Biochemist: What are the target and the starting design?

Structural biologist: The target is a biliverdin-producing heme oxygenase from Bacteroidota: MLSEELKSKTATNHQQLEKKMIYSIRMMRDANDYASLLQLFYSYFGGLEHLIKLHINTDILPDYAKRRKADQLASDLLALSAPVPSLAEAEYLPEITNDAQALGATYVIEGSTLGGQIIKKILGKQLGIDDDRVISFFNGYGENTNSMWDNFKNAIDKNSDIETYETVIAAANETFQKLSEWFDIHYEFIK

The starting design is a 65-residue minibinder: MSEKLEELMELLRSEDEESFKKFWELLMEALDDDDDDDFLDDLFEIFDEDEEAENRFVEYFSRFF

Predicted complex (target, then binder):
């Protein structure tokens, strides 16, 4: 099944990104640091989303239009009274020129919704940030977050041709790698 | 170290699916517990002293996604 191969074959790059995410959250001290993290995600996911929408195949993922979009990050930034940055340029994003590549990138975005639930709780506990207007992106689909993720996995397993698996997996891995590099541009990490 | 944090660290030593589900449930419960103000500080202190514990935490975190 494609979803199982994605999980196993992207694990290394996914774990490297998650380590950088956890480090950035540990170092976060106030709402300005939170806004910087939102700006990082908006520039990257917004740029990525622009490429995905040109190529995503709704025969494979029929509910794509209902999936979380980067405009929630912009709304969260506006609620924080923080500037909405420009989108990341193509050189910082994975190559997305076909529907399999768009699907691989979408896997990374949709997989982040469960991680977002943990981030939401950490923001509340660590910074006292629990206003729904500033955490809407990390809130994901709220109580429907698990079902939306399961529906995503079921759709790609049902509708994807096995011939596309390598391309989907490669695009997901490149999406993780480019986001990790995007973190490196915006943060100094201590080893 | 709180009882919740001790249980979380013990669950990180296991690789079975049931331990993985318990880890997630306990973590979410600990983050929601208003009476455990020190949980995150204690967790991050463990990561400062034990890189392997941090790597296992990251591994568990990534298995949900």

All structures and outcomes here are computed, and no binding has been measured.

Biochemist: How does the binder sit?

Structural biologist: Its fourth helix and tail lie along target residues H14 to R26 and reach G111 to I118. Its second and third helices cover target I118 to Q126. Binder acids form salt bridges with target K19, R26 and K121.

Biochemist: How does the mutant with F39Q and S62I fare?

Structural biologist: It is inferior by the score and cannot be placed reliably. Binder F39 originally rests against target K125, while S62 grazes H14, Q15 and E18. Either mutation could be responsible.

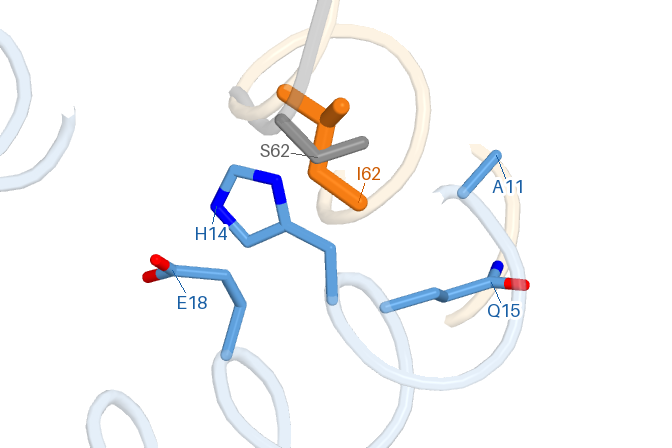
S62I near target A11, H14, Q15 and E18, with the old side chain gray, the new one orange and target residues blue. These views use one predicted model apiece and draw its polar contacts as dashes; the description keeps to bonds found in a majority of the models.

Biochemist: What about V58I?

Structural biologist: The score is essentially unchanged. In helix 4, valine contacts target Q15, E18, K19 and I22. Isoleucine keeps only Q15 and K19, and binder F57 loses I22. We stay with the starting design.

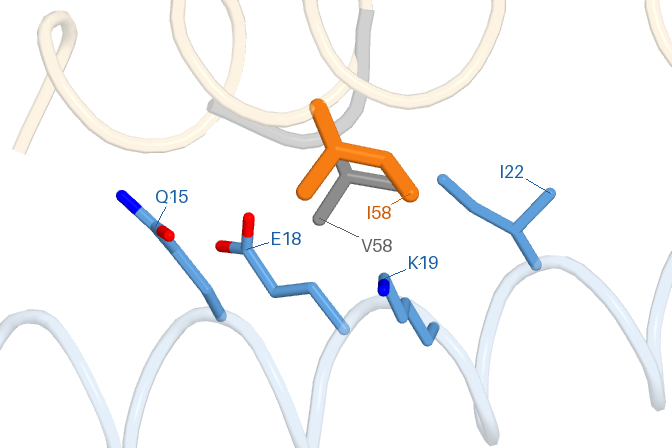
V58I beside target Q15, E18, K19 and I22.

Biochemist: And L31K, F44Y and E54D together?

Structural biologist: That mutant is inferior, with no dependable pose. It puts a positive charge where leucine meets target K121 and I122, and alters two partners of target R26. Charge repulsion or aspartate's shorter reach might hurt, but neither is isolated.

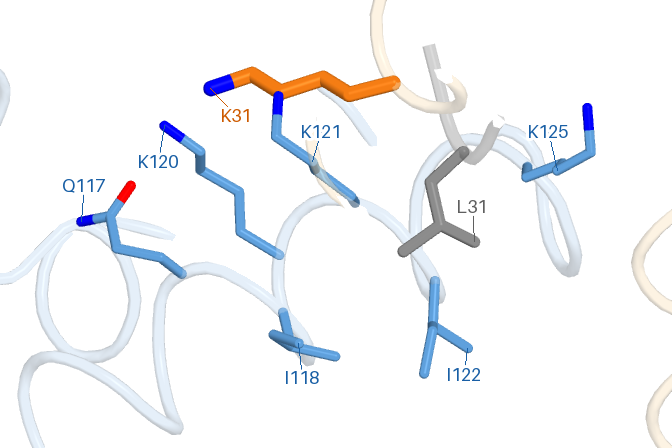
L31K, with the mutant laid onto the earlier pose, near target Q117, I118, K120, K121, I122 and K125.

Biochemist: What do S62V and F65L do?

Structural biologist: They are superior by the score, and both carry forward. Valine sits against target H14, Q15 and E18, which serine only brushes. In the tail, leucine keeps H14, L114 and G115 but loses G111. Binder F47 and F64 also gain target R26 and I118, respectively. Fuller packing may help, though the credit is shared.

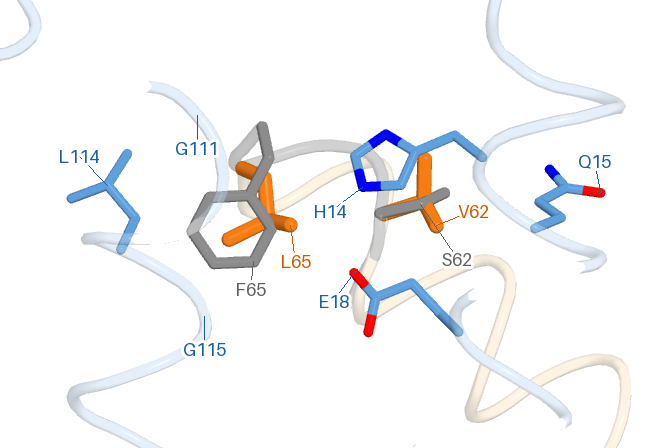
F65L and S62V among target H14, Q15, E18, G111, L114 and G115.

Biochemist: What happens with F44M and V62Q?

Structural biologist: The mutant is far inferior to the best design so far, and its placement is uncertain. It removes both the ring against target R26 and the compact valine against H14, Q15 and E18. Either loss could matter.

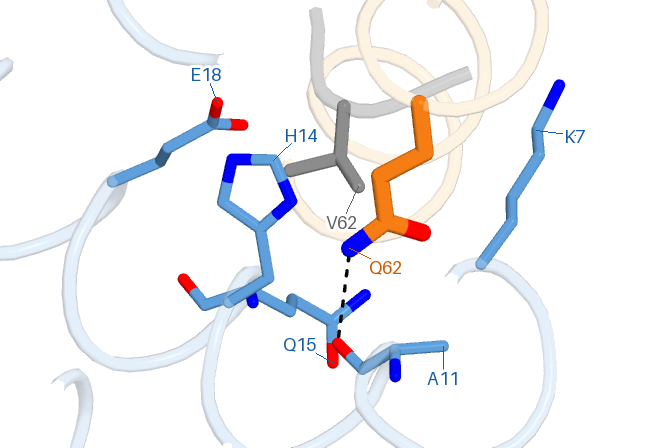
V62Q near target K7, A11, H14, Q15 and E18.

Biochemist: And L65Q alone?

Structural biologist: It is far superior by the score, so it is kept. Glutamine gives up target L114, retains H14 and G115, and adds a hydrogen bond to E18. Binder F61 also gains target M21, I22 and I119. I infer that the amide suits this polar spot and helps the neighboring helix seat its ring.

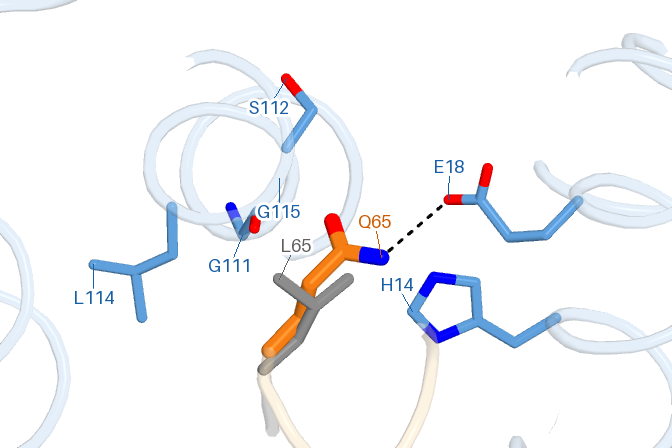
L65Q among target H14, E18, G111, S112, L114 and G115.

Biochemist: How about F44W, V62T and F64Q?

Structural biologist: They come out level and are not kept. Tryptophan adds hydrogen bonds with target R26 and Q126, but threonine loses E18, and Q64 only skims L114 and I118, where phenylalanine fits closely. Gains and losses may cancel.

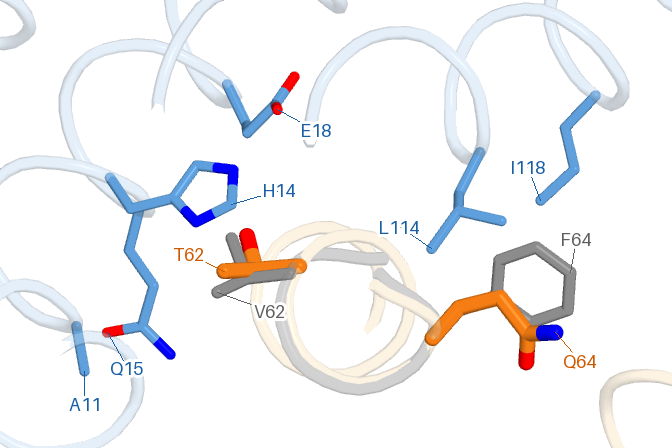
V62T and F64Q near target A11, H14, Q15, E18, L114 and I118.

Biochemist: What does E54Y do?

Structural biologist: By the score it is superior, and becomes the best design so far. Glutamate in helix 4 forms a salt bridge with target R26. Tyrosine instead lies against K19, I22, Y23 and R26, and hydrogen-bonds to the backbone of K19 and Y23. A broad ring with a polar tip apparently outweighs the lost charge pair.

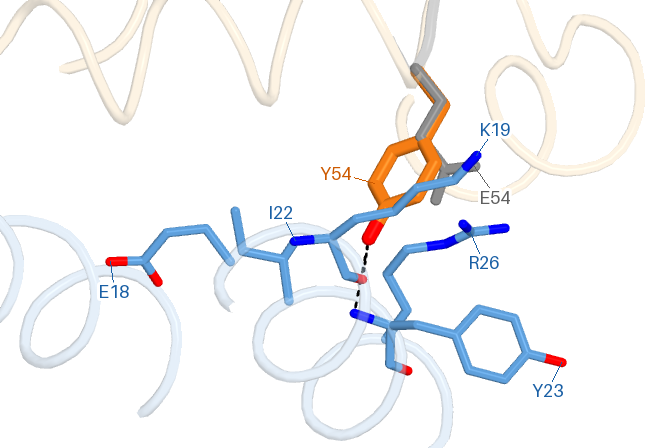
E54Y beside target E18, K19, I22, Y23 and R26.

Biochemist: And M28T, L40V and E59K?

Structural biologist: This mutant is superior too, and all three carry forward. T28 leaves target K121 and just grazes I118, K59 loosens from Q15, and V40 keeps leucine's contacts with I122, K125 and Q126. Binder F44 gains target I25 and I122, perhaps because the smaller valine makes room, but no mutation can take individual credit.

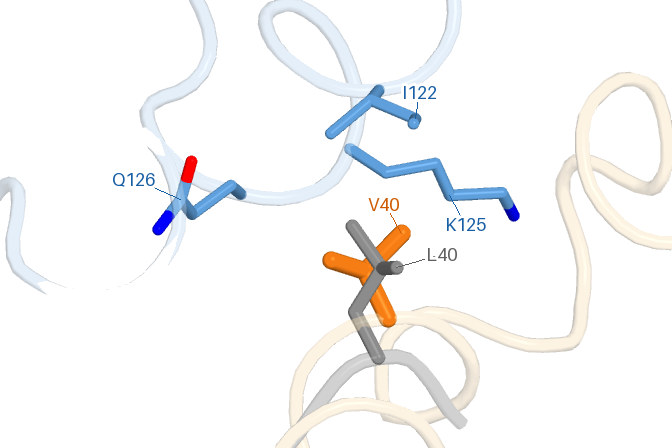
L40V against target I122, K125 and Q126.

Biochemist: What does V58I do in this background?

Structural biologist: It makes no real difference to the score. Isoleucine adds target I22 to valine's Q15, E18 and K19. However, binder F57 loses I22, and Q65 loses a hydrogen bond it has by now with target H14. Valine stays.

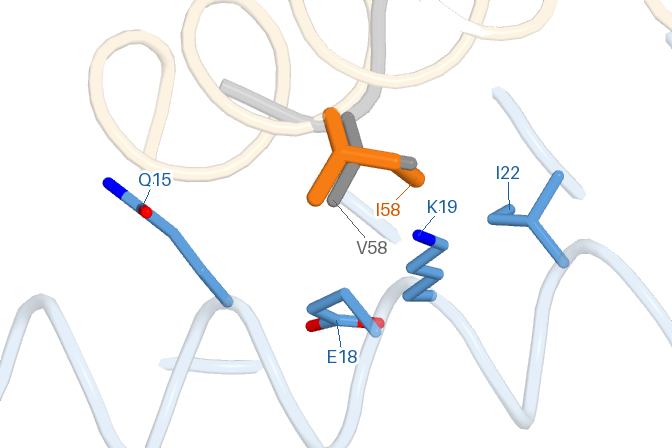
V58I with target Q15, E18, K19 and I22.

Biochemist: What about R13K and E25S?

Structural biologist: The result is about even, so neither is adopted. These positions, in helices 1 and 2, have no lasting target contact before or after.

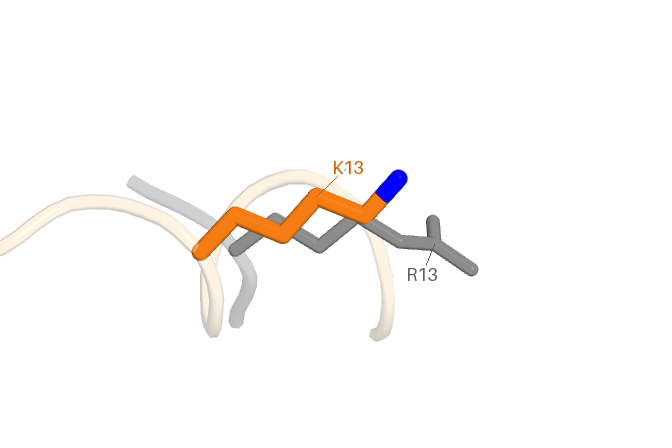
R13K, with no target residue close enough to draw.

Biochemist: And R13K with N55D and V58I?

Structural biologist: That is comparable by the score and is set aside. Aspartate turns the hydrogen bond with target K19 into a salt bridge, K13 stays off the interface, and I58 makes the same trade as before. The added charge pair brings no evident benefit.

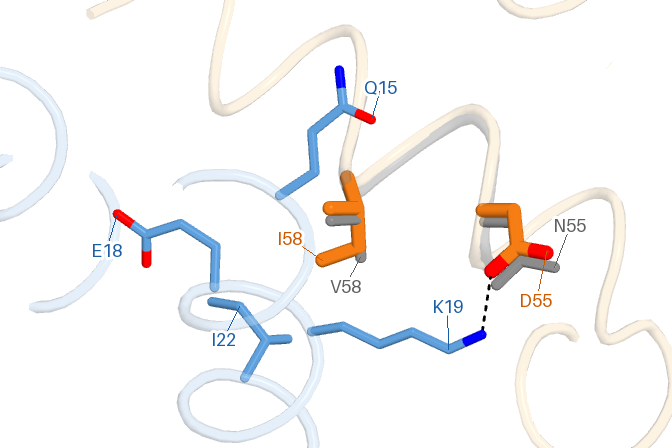
V58I and N55D near target Q15, E18, K19 and I22.

Biochemist: How do D48E and V58I compare?

Structural biologist: They roughly tie with the best design so far, which stands. Either acid in helix 3 reaches target R26, so length seems flexible there. I58 again adds target I22, with no net gain.

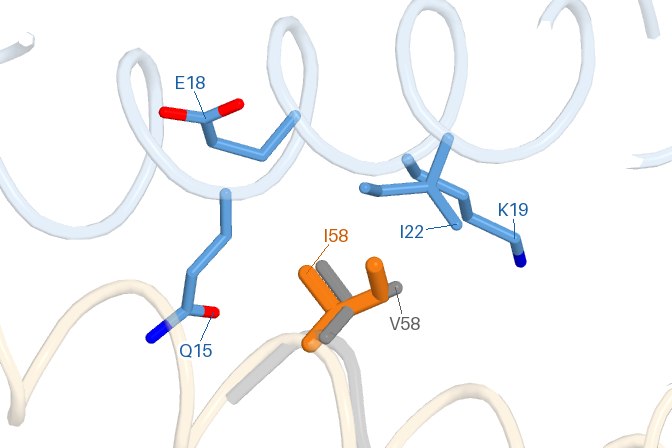
V58I next to target Q15, E18, K19 and I22.

Biochemist: What about D37P?

Structural biologist: The score holds steady, and aspartate stays. Both residues only brush target K125, and this loop appears to tolerate proline's rigidity.

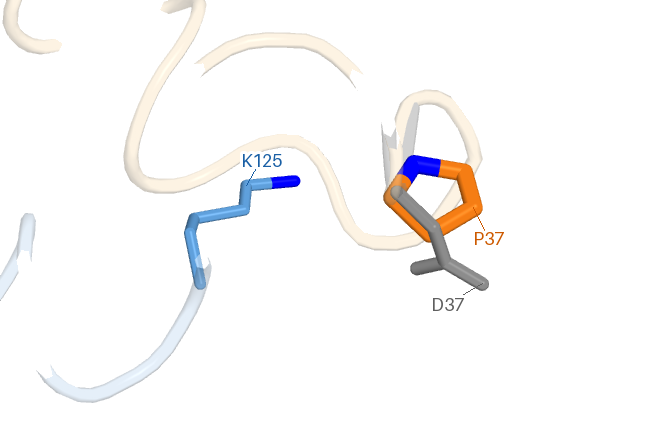
D37P near target K125.

Biochemist: And V58S, V62H and Q65Y?

Structural biologist: Far inferior by the score, so they are dropped. Serine replaces valine's packing with a hydrogen bond to target Q15, and histidine retains only H14. Tyrosine reaches new partners, including Y107 and W149, but loses the E18 hydrogen bond. Binder V40 and F44 lose target I122, and E51 loses K19. The tail's gains may come at the expense of the wider fit, though the mutations cannot be separated.

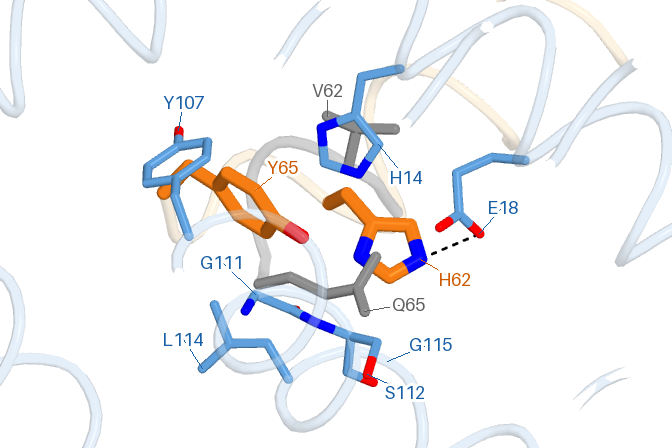
Q65Y and V62H, with the old binder laid onto the new pose, among target H14, E18, Y107, G111, S112, L114 and G115.

Biochemist: What does D41K do?

Structural biologist: It leaves the score about where it is and is not kept. Neither side chain in helix 3 engages the target steadily, although binder F44 picks up target Q126.

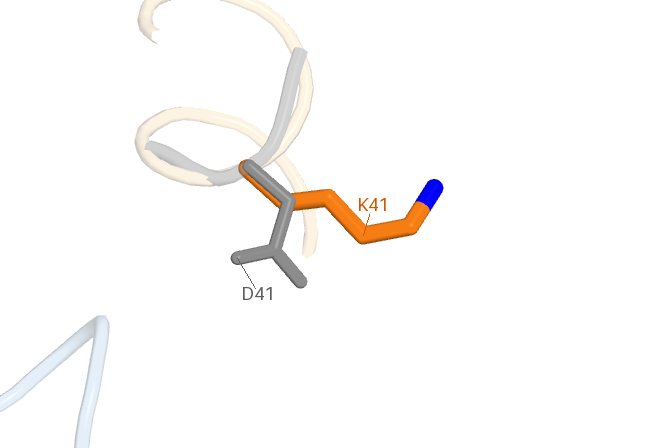
D41K, with no target residue near enough to draw.

Biochemist: Which design is best overall?

Structural biologist: The one with M28T, L40V, E54Y, E59K, S62V and F65Q. It is far superior to the start by the score, and its interface is predicted with confidence.

Its sequence is: MSEKLEELMELLRSEDEESFKKFWELLTEALDDDDDDDFVDDLFEIFDEDEEAYNRFVKYFVRFQ

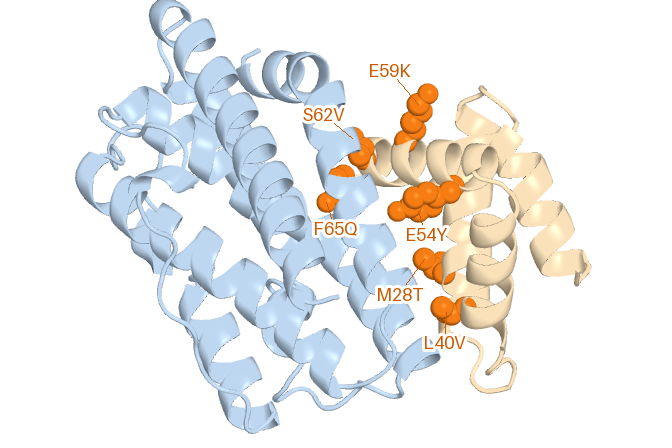
The final complex, with the target pale blue, the binder pale orange and side chains that differ from the start as orange spheres.

Biochemist: What does this target want from a binder?

Structural biologist: The predictions favor a hydrophobic center with polar anchors. The clearest single gains are binder Q65, hydrogen-bonding with target H14 and E18, and binder Y54, spanning target K19 to R26.

Binder W24, L31, V40, F44, F57, F61 and F64 together cover the hydrophobic patch around target I22, I118 and I122, while compact V58 and V62 fit along target Q15 and E18. Binder D32, D48 and E51 pair with target K121, R26 and K19, respectively, and the loop backbone at D33 and D36 holds target K125.

The predictions offer no reward for enlarging binder position 58 or for the changes at 13, 25, 37 and 41. They suggest avoiding larger residues at 62, lysine at 31, and serine at 58 with tyrosine at 65, although those warnings all come from combined mutations.